Tyr104 projects from a helix of FlgC, a flagellar basal-body rod protein from Planctomycetota, offering a binder both an aromatic face and a hydroxyl group. The site around it includes Ala107, Leu108, Ser111, Tyr114 and Glu115, together with a second helical stretch running from Leu19 to Asn28.

Target sequence: MIRALDISSSAVSAQRIRLDVIAGNIANAQTTRQEDGTIAPYRRRFVTLMSGDGQGGPGAHVDSVELDPSPFRLKYDPGHPDRIRSGPSTGYVQLPNVNTTLEYVDALEASRAYEANISMMNVTRGMVQQALRLLA

Starting minibinder, 86 residues: SSIFVLLILIRAMIKKAKKGNPEQAANIFDFAEELIEEYGINSKKALKLLREARKLRKKGSSDSLKKAAKLLKKILEPFVEDDDDD

In silico complex, binder last:
Amino acid sequence: MIRALDISSSAVSAQRIRLDVIAGNIANAQTTRQEDGTIAPYRRRFVTLMSGDGQGGPGAHVDSVELDPSPFRLKYDPGHPDRIRSGPSTGYVQLPNVNTTLEYVDALEASRAYEANISMMNVTRGMVQQALRLLA
Amino acid sequence: SSIFVLLILIRAMIKKAKKGNPEQAANIFDFAEELIEEYGINSKKALKLLREARKLRKKGSSDSLKKAAKLLKKILEPFVEDDDDD
């Protein structure tokens, strides 16, 4: 509780959620089946951000987690159990629309945004403490 | 900062290994390894632990990947606490 309150400005929390979504995409970069066993590839998820904390305060927050509508990838893998079995794409597997290189770049951006927000919070806390020392 | 990303990845890796999804855990391992290199974490102890973790990742079982995640966590311990093992 105290740690969550200490580090959960809206912007810090937003970048943490973004990183969790990125981790999920990476984990599922090769997933060709849903949890119910249906042969359908995992679809990339991404966050949308809005300004403010959602309560009228400053910062940013996650507005929603969206499914990326871009096409699934095709890879020729005729030994794969989830391969397409008929038609012009026979022997191909539909793979998630996850590009791990782009996820890596996104993770670095999110990490840098997280660090900047932590630094801003530390500066702000110092300014509040200095102002409190000046109060009579 | 960089350590926070790695901690999130390690947590996700353990979760996937526990659910019996070792391939998903392995994907996270490979990504975390690249970040460890990008962040310049290269002490003698860290490199030894990373070599051990790579062996466990190569085995590919859920149990070996849980152990690999634990070794990645050990690589990060000096950056989370003031530890005497540098």

The starting design laid its first two helices against this surface. Each trial made one or more replacements in the best design so far, called the template, and was judged against it. All structures and outcomes described here were computed, and none was measured in a laboratory.

## Trial 1: F31Y

Phe31, in the binder's second helix, lay against target Ile26 and Tyr104. The replacement F31Y added a hydroxyl to its ring and was predicted to be harmful. No reliable binding arrangement emerged, so new contacts could not be assigned. A buried hydroxyl needs both room and a hydrogen-bond partner, and this spot may have lacked one or both.

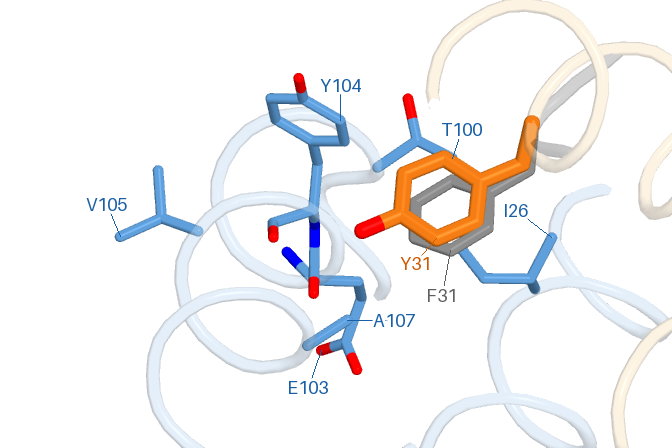
F31Y laid onto the earlier pose near target Ile26 and Tyr104, with the old side chain gray, the new one orange and target residues blue. Throughout, dashed lines are the polar contacts of just the one model drawn; the text counts only contacts that most of the models share.

## Trial 2: F4E, L9M and A12I

Three residues of the binder's first helix changed together. Phe4 had rested on target Leu19 and Tyr114, Leu9 on Ala23, and Ala12 had only grazed Ala23. The combination was predicted to be harmful and left the binder's placement uncertain. Putting a carboxylate against a hydrophobic patch was a plausible cause, but the effects of the three replacements could not be separated.

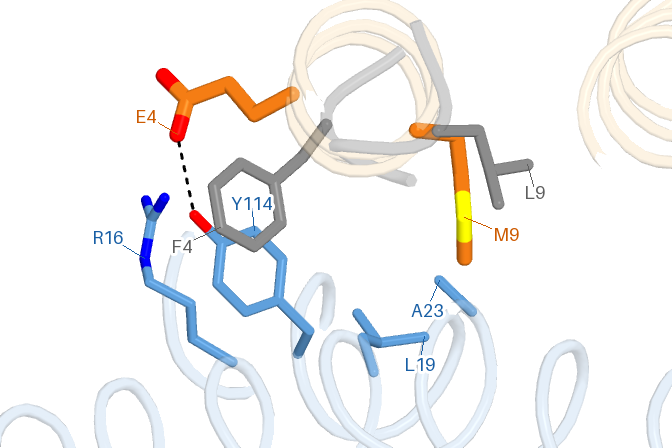
F4E and L9M with target Arg16, Leu19, Ala23 and Tyr114.

## Trial 3: F31W

F31W put a larger, two-ring side chain where binder Phe31 met target Ile26 and Tyr104. This too was predicted to be harmful, with no dependable pose. Since tyrosine and tryptophan each add bulk and a polar group, the space between the target helices probably suited a plain phenyl ring better.

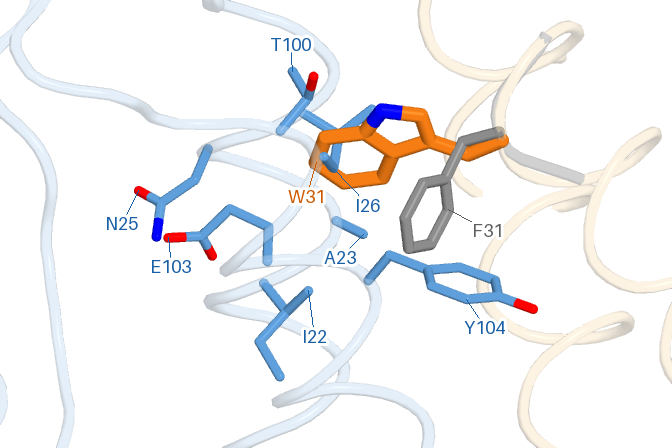
F31W laid onto the earlier pose among target Ile22, Ile26, Glu103 and Tyr104.

## Trial 4: S1T, F31N and L35S

Binder Ser1, which hydrogen-bonded to target Glu115, became threonine. Phe31 and Leu35, which both leaned on target Tyr104, became asparagine and serine. The prediction was that the set would be harmful, and the complex could not be modelled with confidence. Shrinking two hydrophobic side chains to polar ones may have uncovered Tyr104, although no single replacement could be blamed.

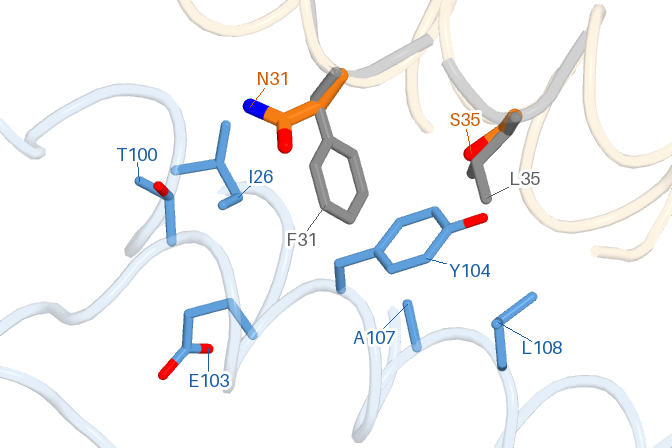
F31N and L35S laid onto the earlier pose near target Ile26, Tyr104, Ala107 and Leu108.

## Trial 5: K16R

Lys16, in the binder's first helix, rested against target Ala27. K16R kept the positive charge while exchanging an amine for a broad guanidinium group. It was predicted to be helpful, and the variant became the template. The arginine only brushed target Gly24, Ala27 and Asn28, so the contacts did not explain the gain.

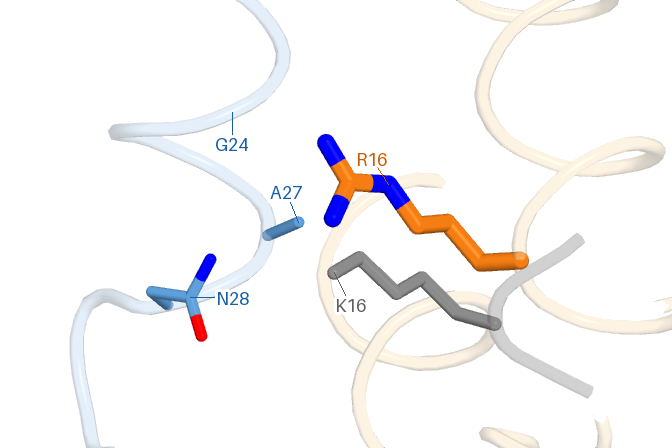
K16R beside target Gly24, Ala27 and Asn28.

## Trial 6: S1N, I8R and N27K

In the new template, binder Ser1 made backbone hydrogen bonds with target Ser111 and Glu115, and Ile8 touched Leu19. Binder Asn27 lay against target Ala27 and hydrogen-bonded to its backbone. Replacing all three was predicted to be very harmful, and no trustworthy pose remained. Arginine at position 8 may have brought unwelcome charge near target Leu19 and Arg16, while lysine may have failed to reproduce the asparagine's bond. Neither idea was tested alone.

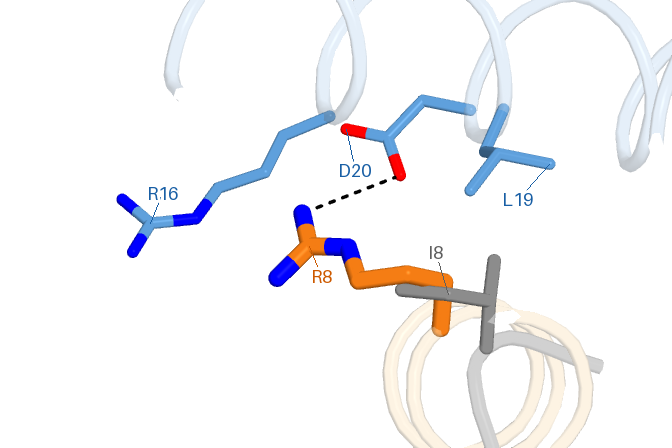
I8R with target Arg16, Leu19 and Asp20.

## Trial 7: F4Y

F4Y added a hydroxyl to binder Phe4, then in contact with target Leu19, Ser111 and Tyr114. The change was predicted to be harmless, with no real advantage, and was not kept. The tyrosine still met target Tyr114 and now lay against target Arg16, to which it hydrogen-bonded, but it no longer packed against Leu19 or Ser111. The new bond may have offset the lost packing, although neighboring contacts also changed. Unlike position 31, this position accepted a hydroxyl, perhaps because a partner was within reach.

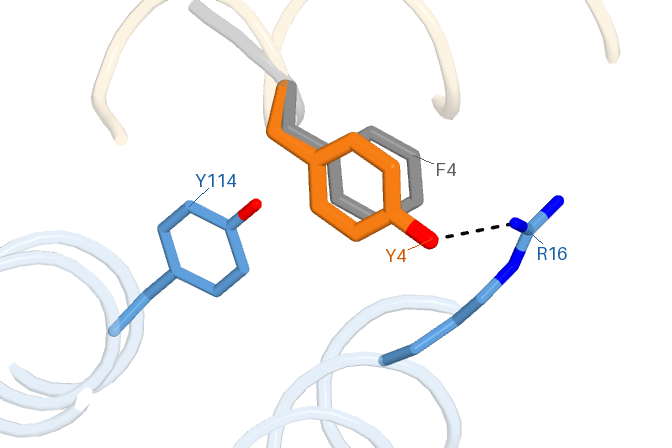
F4Y near target Arg16 and Tyr114, with the old binder laid onto the new pose.

## Trial 8: S1T

Binder Ser1, bonded to target Ser111 and Glu115, was now replaced by threonine on its own. The predicted effect was neutral, and the template stood. Both backbone hydrogen bonds survived, presumably because an extra methyl group did little to disturb them. In hindsight, this pointed to F31N and L35S as the likelier trouble in trial 4.

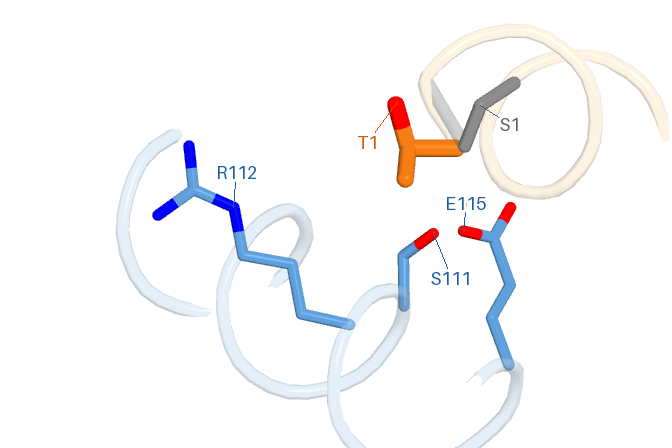
S1T with target Ser111, Arg112 and Glu115.

## Trial 9: S1N, S2L and I28Y

Two replacements altered the binder's N-terminus, where Ser1 bonded to target Ser111 and Glu115 and Ser2 lightly touched those residues and Leu108. The third put tyrosine in place of binder Ile28, which sat on target Ala27. Together they were predicted to be severely harmful, leaving the pose unresolved. A large ring may have been too much where the helices approached closely. However, S1N was also present in trial 6, and neither it nor S2L could be ruled out.

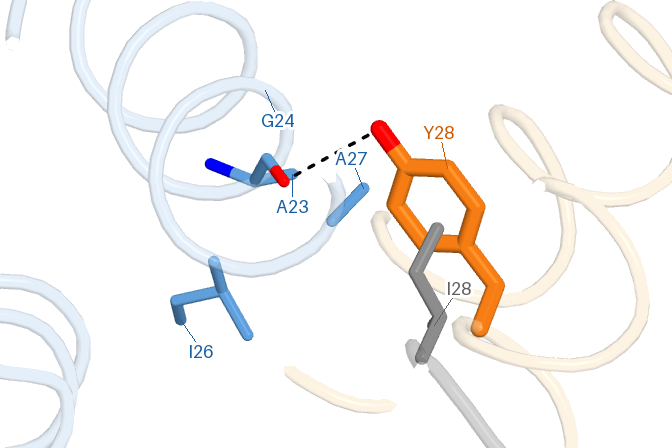
I28Y near target Ala23, Gly24, Ile26 and Ala27.

## Trial 10: Y39K

Tyr39, far along the binder's second helix, made only glancing contact with target Tyr104 and Leu108. Y39K was predicted to be harmless but brought no benefit and was set aside. The lysine formed no lasting contact with the target, suggesting that the ring had contributed little at this edge of the interface.

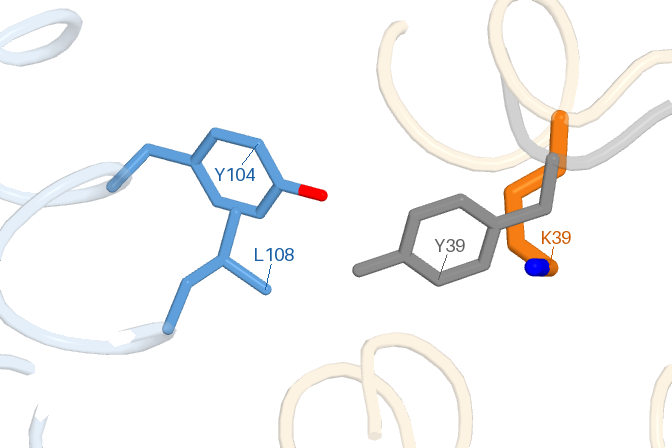
Y39K with target Tyr104 and Leu108.

## Trial 11: E38D

E38D shortened binder Glu38, which just reached target Tyr104, by one methylene group. The replacement was predicted to make no appreciable difference, so glutamate stayed. Aspartate had no persistent target contact, and the loss of so faint an interaction apparently cost little.

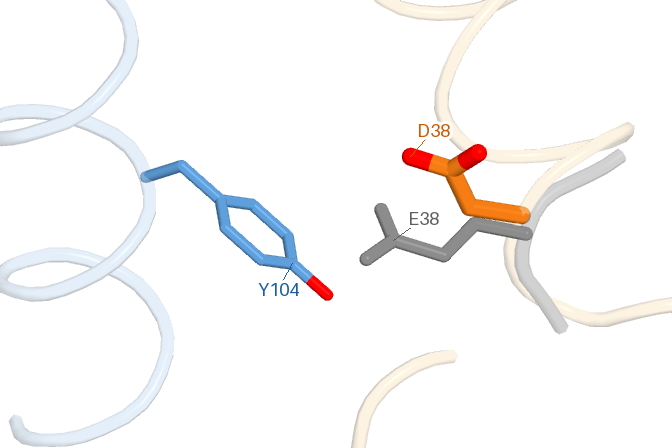
E38D beside target Tyr104.

## Trial 12: L35F

Binder Leu35 lay one helical turn beyond Phe31 and touched target Tyr104. Its replacement by phenylalanine was predicted to be very helpful, and this design became the template.

The ring kept Tyr104 and also reached target Ala107 and Leu108, probably covering a hydrophobic patch that leucine had left partly open. The first helix adjusted too: binder Phe4 and Ile8 gained contact with target Arg16, and Val5 with Leu19. A close approach between the like charges of binder Arg11 and target Arg16 disappeared, which may have added to the gain. Binder Ser1 lost its bond to Ser111, and Phe31 its contact with Thr100.

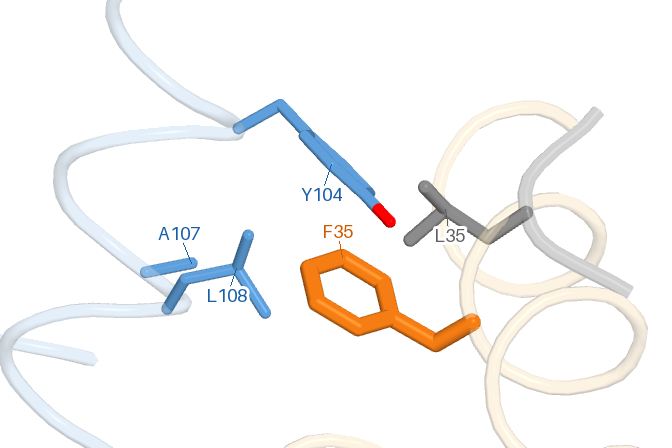
L35F with target Tyr104, Ala107 and Leu108.

## Trial 13: F35I

F35I exchanged the binder ring spanning target Tyr104, Ala107 and Leu108 for a smaller, β-branched side chain. The predicted effect was strongly harmful. Isoleucine touched only Tyr104 and the pose shifted, with binder Val5 losing target Leu19 and Ser111. New hydrogen bonds from the binder's N-terminus did not make up the difference. Leucine, isoleucine and phenylalanine are all hydrophobic, so the ring's advantage most likely lay in its reach and flat shape.

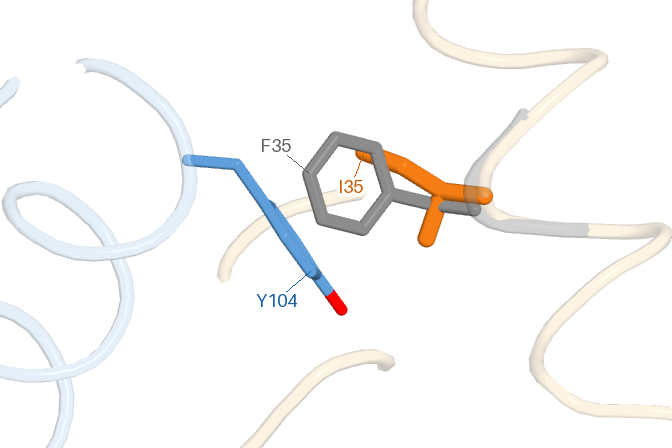
F35I near target Tyr104, with the old binder laid onto the new pose.

## Trial 14: V5I

Val5, in the binder's first helix, contacted target Leu19 and Ser111. Lengthening it to isoleucine was predicted to be harmless, though no improvement, and valine was retained. Isoleucine kept Ser111 but traded Leu19 for Ala107 and Leu108, while binder Ile8 lost contact with target Asp20. One set of packing contacts seemed to have been exchanged for another of similar value.

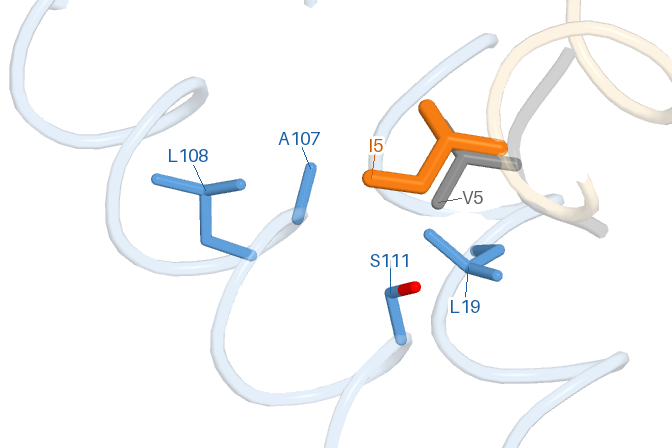
V5I among target Leu19, Ala107, Leu108 and Ser111.

## Trial 15: V80A

V80A trimmed a residue in the binder's fourth helix that had no regular contact with the target. Its predicted effect was neutral, as might be expected away from the interface, and it was not adopted. Alanine likewise made no stable contact. Binder Asn27 gained a hydrogen bond to the backbone of target Ile26, without evident benefit.

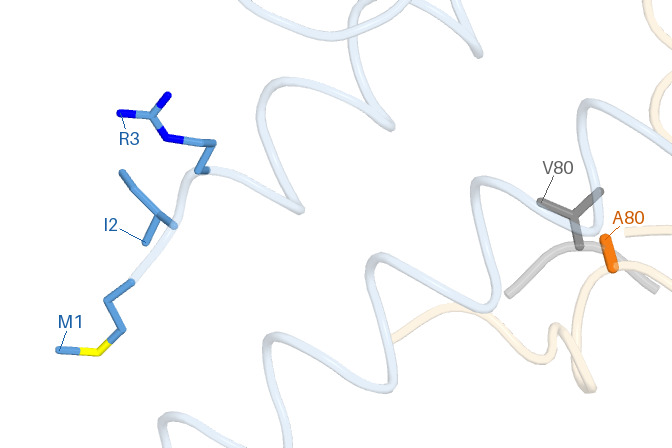
V80A shown with target Met1, Ile2 and Arg3.

## Trial 16: F4I, I8V and I28L

Binder Phe4 touched target Gln15, Arg16, Leu19 and Tyr114, Ile8 touched Arg16, Leu19 and Asp20, and Ile28 touched Ala27. All three replacements were hydrophobic, and the first two were smaller than the originals. The set was predicted to be helpful and was carried into the template.

Ile4 settled against target Leu19, Ser111 and Tyr114, Val8 kept only Leu19, and Leu28 spread across Ala23, Ile26 and Ala27. Binder Asn27 gained a bond to the backbone of Ile26, while Val5 lost Ser111. Less bulk in the first helix and broader packing in the second may have improved the fit, but the credit belonged to the group.

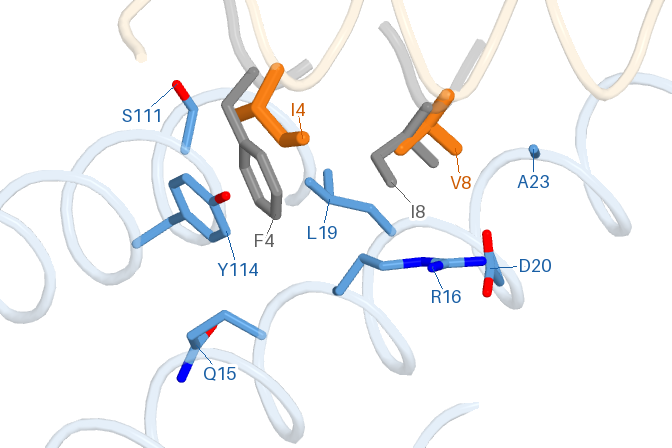
F4I and I8V with target Gln15, Arg16, Leu19, Asp20, Ser111 and Tyr114.

## Trial 17: V8E

V8E placed a negative charge at binder position 8, where valine rested on target Leu19. It was predicted to be harmful, and valine remained. The glutamate still touched Leu19 and even formed a salt bridge with target Arg16, and binder Val5 regained Ser111. The cost of stripping water from a carboxylate beside Leu19, with the target's acidic Asp20 nearby, may have outweighed the ion pair.

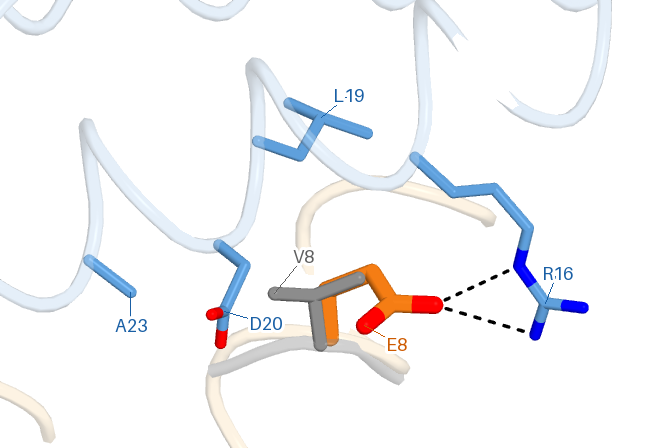
V8E with target Arg16, Leu19, Asp20 and Ala23.

## What the target wants

The best design came from trial 16 and carried F4I, I8V, K16R, I28L and L35F. Its interface was modelled with confidence and was predicted to be far better than that of the starting design.

Final sequence: SSIIVLLVLIRAMIKRAKKGNPEQAANLFDFAEEFIEEYGINSKKALKLLREARKLRKKGSSDSLKKAAKLLKKILEPFVEDDDDD

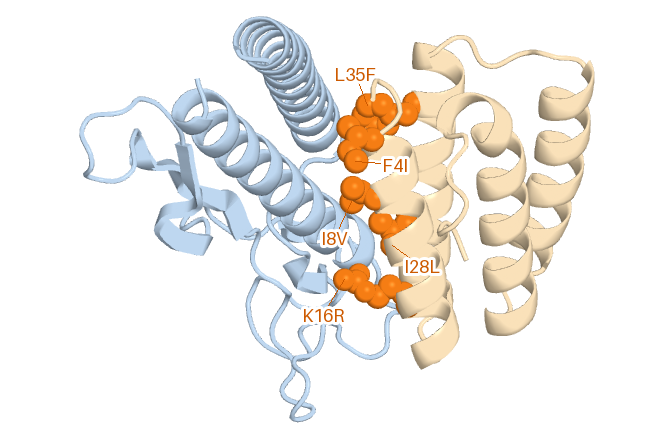
The final complex, with the target pale blue, the binder pale orange and side chains that differ from the start as orange spheres.

The predictions favored two phenylalanines around target Tyr104. Binder Phe31 bridged the target helices, touching Ile22, Ile26, Glu103, Tyr104 and Ala107, while Phe35 covered Tyr104, Ala107 and Leu108. Binder Glu34 packed against Tyr104 and Glu38 hydrogen-bonded to it, though shortening Glu38 had been tolerated in an earlier template.

Elsewhere they favored modest aliphatic side chains: Ile4 and Val8 on target Leu19, Val5 on Ala107, Leu9 on Ala23, and Leu28 across Ala23, Ile26 and Ala27. Polar binder residues lined the rim, with Ser2 making a backbone bond to target Glu115, Gln24 bonding to Asn28, and Asn27 to Gln30 and the backbone of Ile26 and Ala27. Arginine was preferred to lysine at binder position 16, for no clear structural reason.

The predictions argued against tyrosine or tryptophan at binder position 31, smaller aliphatic residues at 35, and glutamate at 8, even with a salt bridge available. Glutamate at 4, arginine at 8, tyrosine at 28 and small polar residues at 31 and 35 were also suspect, but appeared only alongside other replacements.